Researcher: What surface does this minibinder cover on chain B of Desulfovibrio anaerobic dimethyl sulfoxide reductase?

The target: MSTSTCIAFDEHRCVNCKACEIHCRQWHGISVPLCRQLGGMPALAEGKVRLPLGFVTCVHCTHPACLRACAHEAMWLDEENIVHIDADRCTGCGACVTACPYRVPHLDAVTGKACKCDLCHDRRKAGLEPVCVAGCLARALHVSNDEDMHRKMSRQTIRWIKELAVSPQE

The 71-residue starting binder: SSEADKTIRYLKEPLENIHKLHKKNPKIALMILKAFIKMMSKYLEYKKKDKKAYKKFLRFKIESIKRVLSN

Computed backbone of the complex, before any changes:
């Protein structure tokens, strides 16, 4: 039985403030965040603020296409079903970017190596939440191990990539 | 209450959290405030045909900037 870990997003709590992206950049020391908070304008529906909002990052696939596409043995799967990238082995070929249906991995402009969200592995080893979760001002994010939530987040991520032309380059 | 009033009430807690963060890490808080203000500006554009809601939310946008920077 495979683990179904992901960052779950409550669209009805999110206020489109980009705190998650900003904390991700600051913690990891990077210019392009490993997650993206997307969407439009606030509206009220049924007593709650609504936006057509998304949050896209690696969904930590049960059967990761990025791992299968890597010909350089730079990717490995940990016991929590998180794919990691060994920068020393990565050649920057981009096969993982092409293979990912969510286009989550990207090539870092400084190193030329692939990078992606790893669910803040180092923070979690220290007993902390992923930095985007901890930094969410509206408590719209949490780590989930629920299979139904994983399917929901996978569908939402494809929808946002396809329908709103989400791009890591901005 | 109106949609603008409900939206303002919902946004007060995040605003107070930005204000509190500003005391600890003003650089990060100001980056988040900038994004928060952009979101509010998009809401104003969306509501431009509802003059009553527009005026209320515009006042809230201005006061939010003052609130975070008042320390």
């Amino acid at each position: 039985m495979s683990t179904s870990t992901c960052i779950a997003f409550d669209e009805h709590r999110c206020v489109n403030c980009k705190a998650c992206e900003i904390h991700c950049r600051q913690w990891h020391g990077i210019s392009v965040p490993l997650c993206r908070q997307l969407g439009g304008m606030p509206a009220l529906a049924e007593g709650k603020v609504r936006l057509p909002l998304g949050f896209v990052t690696c969904v930590h696939c049960t059967h990761p296409a990025c791992l299968r596409a890597c010909a350089h043995e730079a990717m490995w799967l940990d016991e929590e079903n998180i794919v990691h990238i060994d920068a020393d082995r990565c050649t920057g070929c981009g096969a993982c970017v092409t293979a990912c249906p969510y286009r989550v991995p990207h090539l870092d402009a400084v190193t030329g190596k692939a990078c992606k969200c790893d669910l803040c592995h180092d923070r979690r080893k220290a007993g902390l939440e992923p930095v985007c979760v901890a930094g969410c001002l509206a408590r719209a994010l949490h780590v989930s191990n629920d299979e139904d939530m994983h399917r929901k987040m996978s569908r939402q991520t494809i929808r946002w990539i396809k329908e709103l032309a989400v791009s890591p380059q901005e | 209450s109106s949609e603008a009033d409900k939206t303002i009430r919902y946004l007060k807690e995040p605003l107070e959290n930005i204000h509190k963060l500003h005391k600890k890490n003003p650089k990060i808080a100001l980056m988040i405030l900038k994004a928060f203000i952009k979101m509010m500006s998009k809401y104003l554009e969306y509501k431009k045909k509802d003059k009553k809601a527009y005026k209320k939310f515009l006042r809230f946008k201005i006061e939010s900037i003052k609130r975070v920077l008042s320390n």

Modeller: It covers mostly loops and part of a helix, where two of its own helices meet nonpolar side chains and exposed backbone. All structures and outcomes here are computed, not measured. Each variant is compared with the working design, the best one so far.

Researcher: What does changing binder alanine 35 to asparagine do?

Modeller: Ala35, on the second helix, rests against target Lys18. The variant ranks higher and becomes the working design. Asn35 keeps that contact, touches target Cys17 and hydrogen-bonds to its backbone, which probably explains the gain.

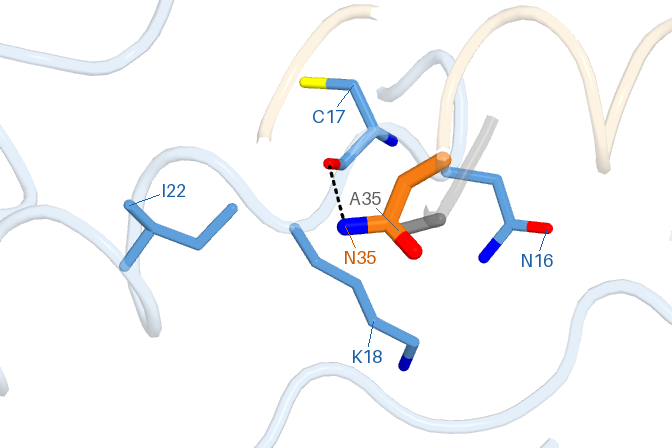
Alanine 35 to asparagine, with the old side chain gray, the new one orange, and target Asn16, Cys17, Lys18 and Ile22 blue. Dashes in these pictures mark polar contacts in a single prediction; some don't hold up in repeat predictions, and the text doesn't count them.

Researcher: And lysine 42 to glutamine, further along that helix?

Modeller: Lys42 lies against target Met41. The ranking hardly moves, so lysine stays. Glutamine makes the same contact, suggesting that the charge matters little.

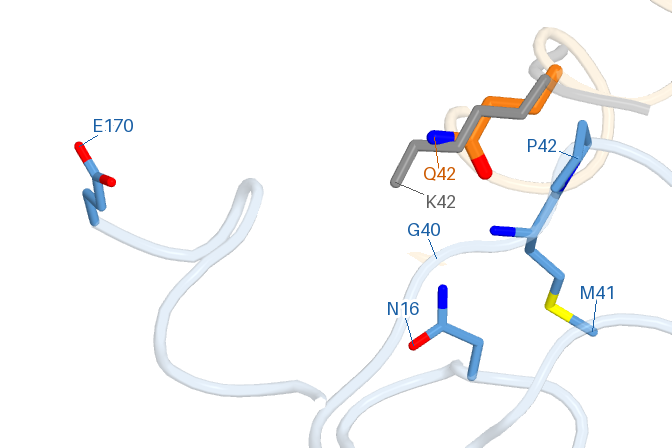
Lysine 42 to glutamine, beside target Met41 and Pro42.

Researcher: What about asparagine 35 to lysine?

Modeller: Asn35 bonds to the backbone of target Cys17 and touches Lys18. This variant comes out behind in the prediction. Lysine still meets target Lys18, but the hydrogen bond is gone, probably because its polar end sits too far out.

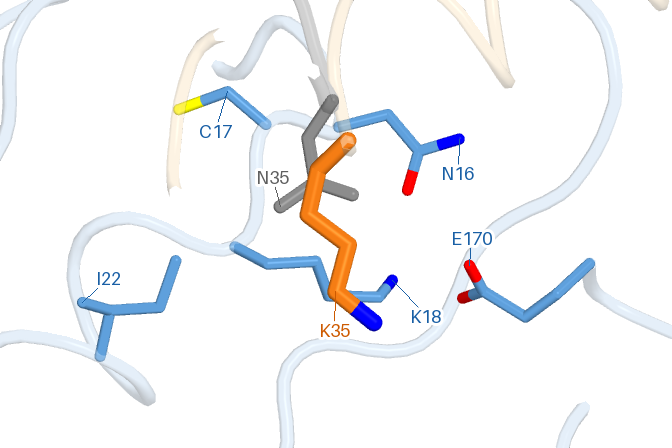
Asparagine 35 to lysine, near target Cys17 and Lys18.

Researcher: Suppose asparagine 17 to aspartate comes with isoleucine 32 to threonine.

Modeller: Asn17, on the first helix, touches target Leu137 and bonds to its backbone. Ile32, on the second, covers target Cys17, Ala19 and Ile22. The pair ranks far lower, and the binder has no reliable placement. Aspartate lacks asparagine's hydrogen-bond donor and threonine offers less nonpolar surface, so either could be responsible.

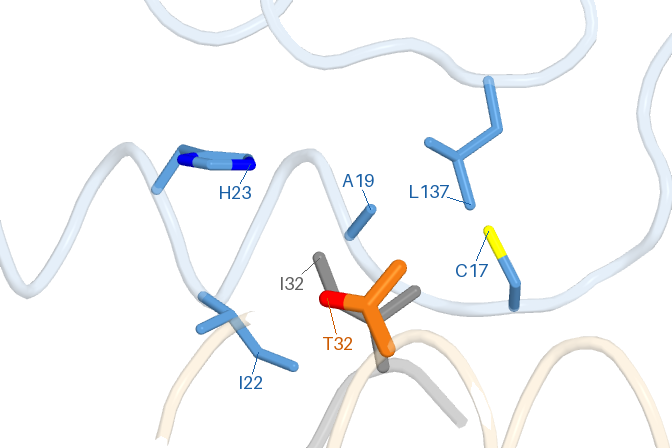
Isoleucine 32 to threonine, with target Cys17, Ala19 and Ile22.

Researcher: How does asparagine 35 to leucine fare?

Modeller: It replaces the amide that bonds to target Cys17, and comes out far behind in the prediction. The binder's position becomes uncertain. Leucine is similar in size but its side chain cannot hydrogen-bond, so polarity seems to matter here. Asn35 stays.

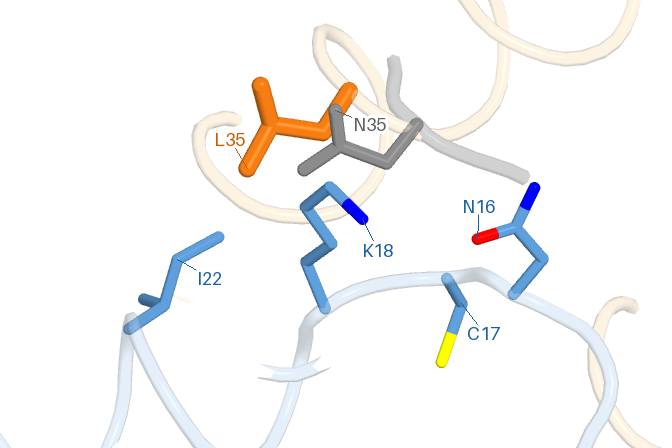
Asparagine 35 to leucine, beside target Cys17 and Lys18.

Researcher: On the first helix, what about tyrosine 10 to lysine?

Modeller: Tyr10 bonds to the backbone of target His12 and Arg13, and leans on Arg13 and Val15. Lysine ranks higher and is carried forward. It keeps the Val15 contact and bonds to the backbone of target His12 and Cys14. Its flexible chain may bring a charged donor neatly up to this loop's carbonyl oxygens.

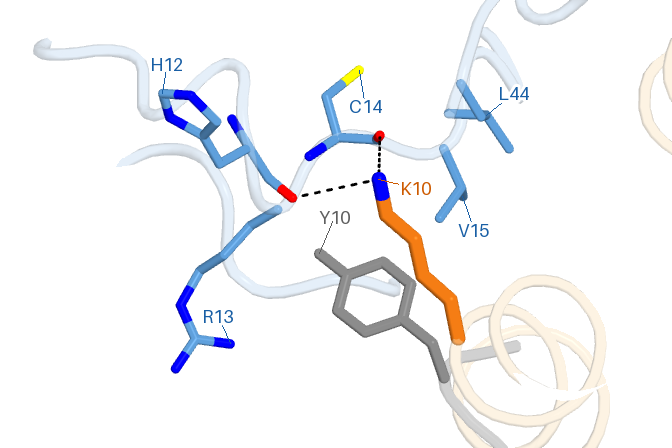
Tyrosine 10 to lysine, with target His12, Arg13, Cys14 and Val15.

Researcher: Take asparagine 17 to isoleucine together with tyrosine 46 to lysine.

Modeller: Asn17 bonds to target Leu137, while Tyr46, on the second helix, has no lasting target contact. The variant ranks far lower, with no dependable arrangement of the complex. Losing the backbone bond is a plausible cause, though neither substitution is isolated.

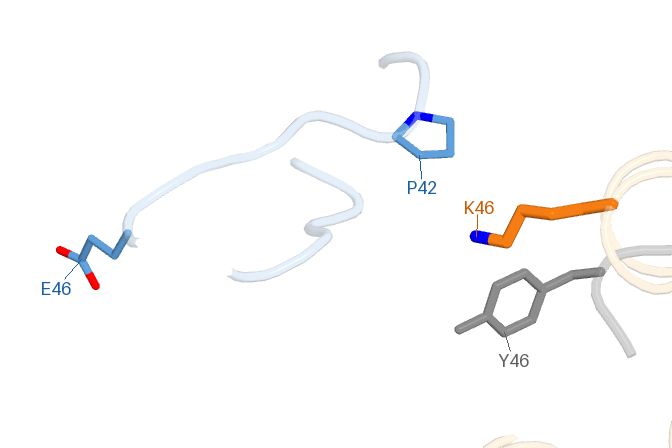
Tyrosine 46 to lysine, with target Pro42 and Glu46.

Researcher: And leucine 11 to isoleucine with asparagine 17 to leucine?

Modeller: Leu11, on the first helix, touches target Val15, and Asn17 has its bond to target Leu137. This pair comes out far behind in the prediction. Ile11 makes no consistent contact, and Leu17 touches Leu137 without the bond. Binder Glu13 also loses its salt bridge to target Arg139, and binder Pro14 leaves target Val15 and Ala138. Despite new contacts elsewhere, the first helix seems less well seated.

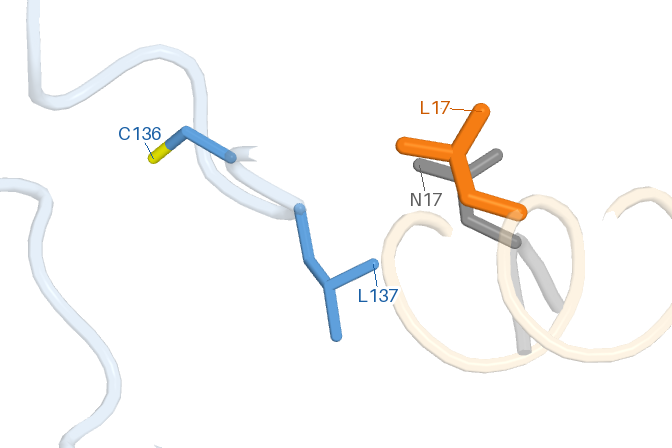
Asparagine 17 to leucine, near target Cys136 and Leu137.

Researcher: What does threonine 7 to serine do?

Modeller: Thr7, early in the first helix, only grazes target Leu44. The two rank about level, and threonine is retained. Serine has no persistent contact, but there was probably little to lose.

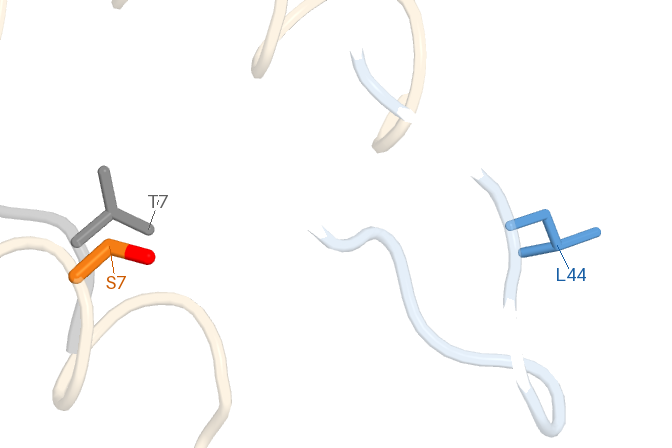
Threonine 7 to serine, with target Leu44.

Researcher: How about proline 14 to valine?

Modeller: Pro14 sits in the first helix against target Val15 and Ala138. The variant ranks lower. Valine touches both as well, while some contacts of the second helix shift. The contacts give no clear explanation, though proline's compact ring may fit better.

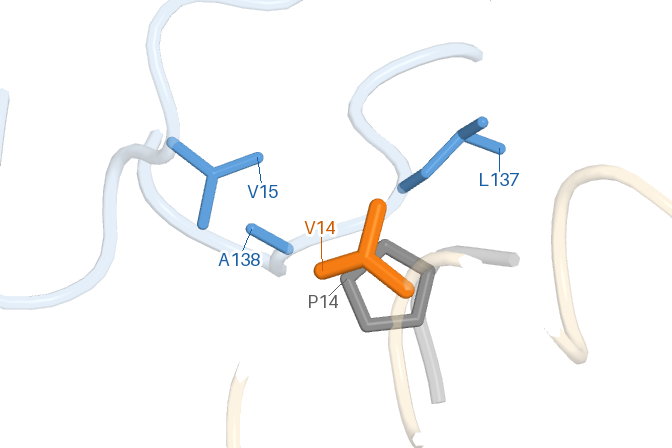
Proline 14 to valine, among target Val15, Leu137 and Ala138.

Researcher: And proline 14 to tyrosine?

Modeller: Compared with that same proline against target Val15 and Ala138, tyrosine comes out far behind in the prediction. The binder cannot be placed with confidence. Together with valine's result, this suggests a tight space that tolerates bulk poorly. Pro14 stays.

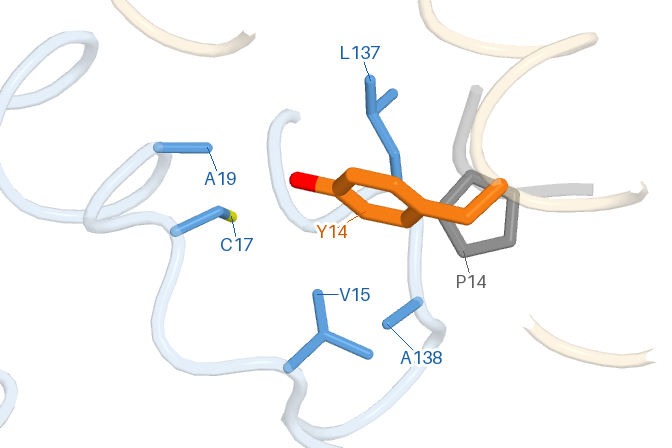
Proline 14 to tyrosine, with target Val15, Cys17, Leu137 and Ala138.

Researcher: What happens with isoleucine 32 to leucine?

Modeller: In the working design, Ile32 meets Ala19 and Ile22 on the target helix. Leucine ranks far lower. It keeps both contacts and reaches target Leu137, as does binder Phe36, while binder Asn17 stops resting against that residue. Moving the side chain's branch may disturb the fit around Leu137, although the contacts hardly explain so large a drop.

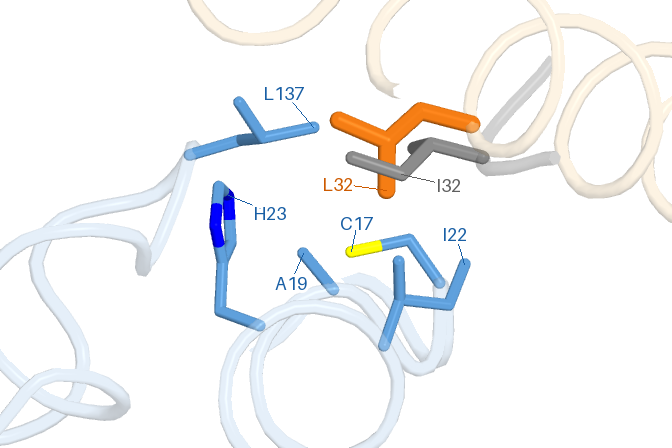
Isoleucine 32 to leucine, near target Ala19, Ile22 and Leu137.

Researcher: Consider isoleucine 18 to leucine plus tyrosine 46 to valine.

Modeller: Ile18, on the first helix, touches target Leu137, and Tyr46 has no regular partner on the target. The variant comes out far ahead in the prediction, and both substitutions enter the working design. Leu18 still meets Leu137, while Val46 settles against target Ala43 and Leu44. Binder Glu3 now touches target Val49 and bonds to its backbone, and binder Leu21 reaches target His23. The smaller valine may let the binder lie closer to the target's strands, but the credit belongs to the pair.

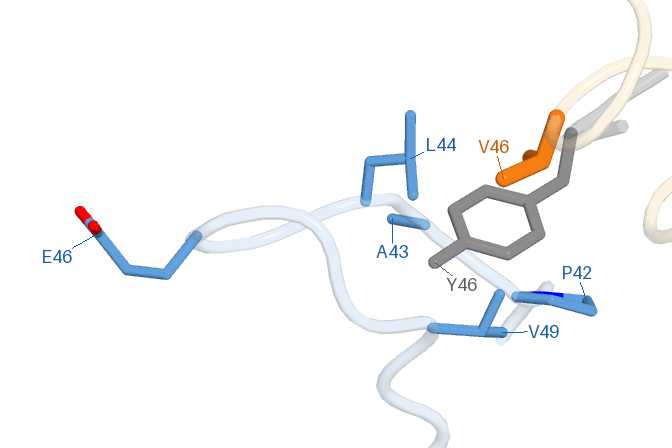
Tyrosine 46 to valine, with target Pro42, Ala43, Leu44 and Val49.

Researcher: What about valine 46 to isoleucine?

Modeller: Val46 contacts target Ala43 and Leu44. The ranking is essentially unchanged, so valine remains. Isoleucine also reaches target Pro42 and Val49, which suggests that either branched side chain fits and that extra contact need not help.

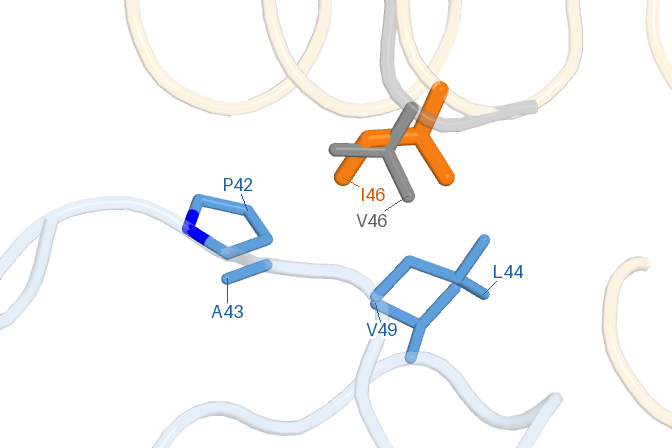
Valine 46 to isoleucine, beside target Pro42, Ala43, Leu44 and Val49.

Researcher: And leucine 21 to arginine with asparagine 35 to glycine?

Modeller: Leu21, on the first helix, lies against target His23, and Asn35 bonds to target Cys17. Together the substitutions rank far lower, leaving no trustworthy placement. Glycine removes the bonding side chain and can loosen a helix, while arginine puts a long, charged group in place of a nonpolar one. Either or both could matter.

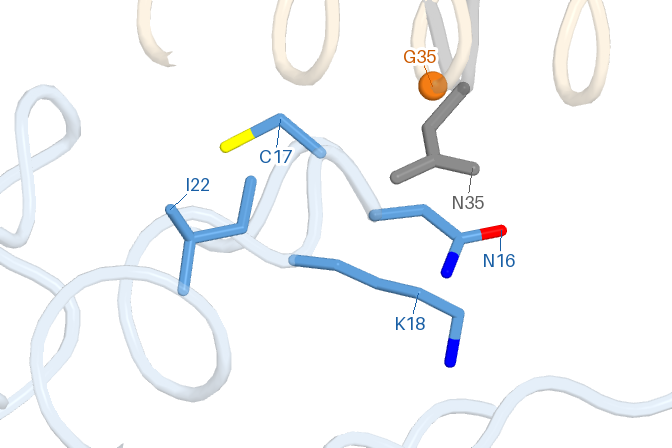
Asparagine 35 to glycine, near target Cys17 and Lys18.

Researcher: How does phenylalanine 36 to lysine fare?

Modeller: Phe36, on the second helix, contacts target Val15, Cys17 and Leu137. Lysine comes out far behind in the prediction. It touches Cys17 and bonds to the backbone of Val15, but no longer reaches Leu137, and binder Glu3 loses hold of target Val49. Even with a new salt bridge from binder Glu13 to target Arg13, the polar gains apparently cannot replace a ring in this nonpolar patch.

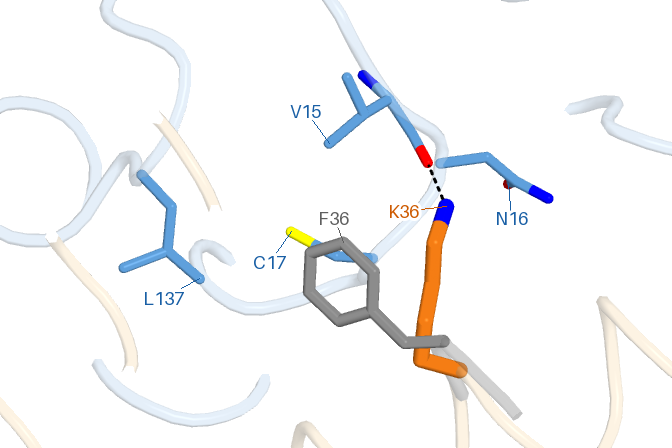
Phenylalanine 36 to lysine, among target Val15, Cys17 and Leu137.

Researcher: What does lysine 47 to leucine do?

Modeller: Lys47, on the second helix, just brushes target Val49. The variant ranks about the same and is not kept. Leucine's contact is equally faint, and added contacts elsewhere, with target Pro42 and Lys48, bring no evident benefit.

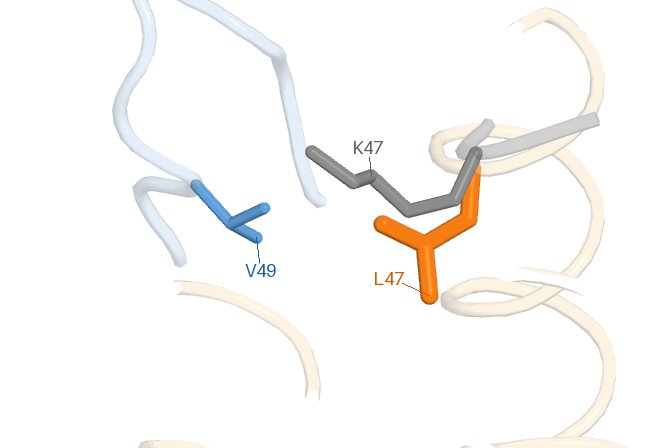
Lysine 47 to leucine, with target Val49.

Researcher: And lysine 47 to methionine?

Modeller: Starting from the same glancing contact with target Val49, this comes out about even in the prediction, so lysine stays. Methionine has no sustained target contact, although the same additions appear elsewhere. This position probably lies at the rim of the interface.

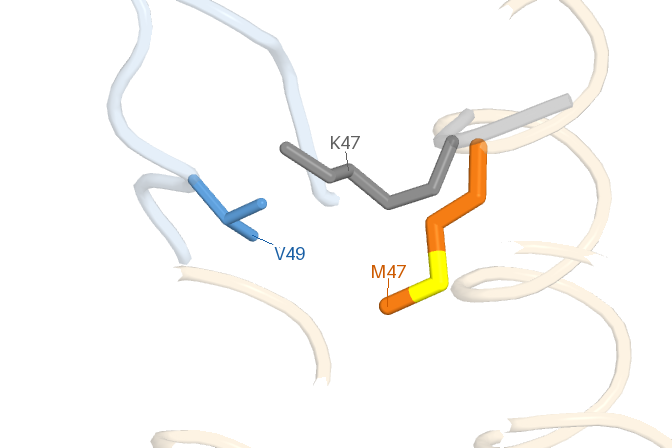
Lysine 47 to methionine, with target Val49.

Researcher: Which design ranks highest overall?

Modeller: The working design, which combines tyrosine 10 to lysine, isoleucine 18 to leucine, alanine 35 to asparagine and tyrosine 46 to valine. It ranks far higher than the start, and its interface is predicted with confidence.

Its sequence: SSEADKTIRKLKEPLENLHKLHKKNPKIALMILKNFIKMMSKYLEVKKKDKKAYKKFLRFKIESIKRVLSN

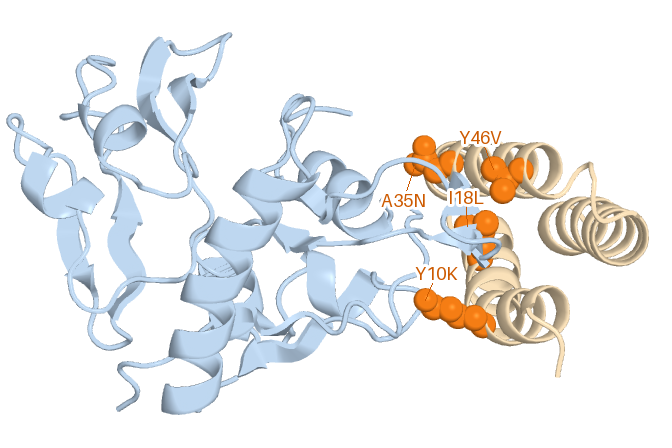
The whole final complex, with the target pale blue, the binder pale orange and side chains that differ from the start as orange spheres.

Researcher: So what does this target want from a binder?

Modeller: The predictions favor hydrogen-bond donors facing its loop backbone: binder Lys10 for target His12 and Cys14, Asn35 for target Cys17, and probably Asn17 for target Leu137, though Asn17 only changes alongside other residues. They also favor closely fitted nonpolar side chains, with binder Pro14 and Phe36 around target Val15 and Leu137, and Ile32 against the target helix. Binder Leu18 is favored in combination with valine or isoleucine at position 46, facing target Ala43 and Leu44.

Binder positions 7, 42 and 47 tolerate the substitutions tried. The predictions argue against added bulk at 14, a charged lysine at 36, giving up the amide at 35 or probably 17, and even a change of branching at 32.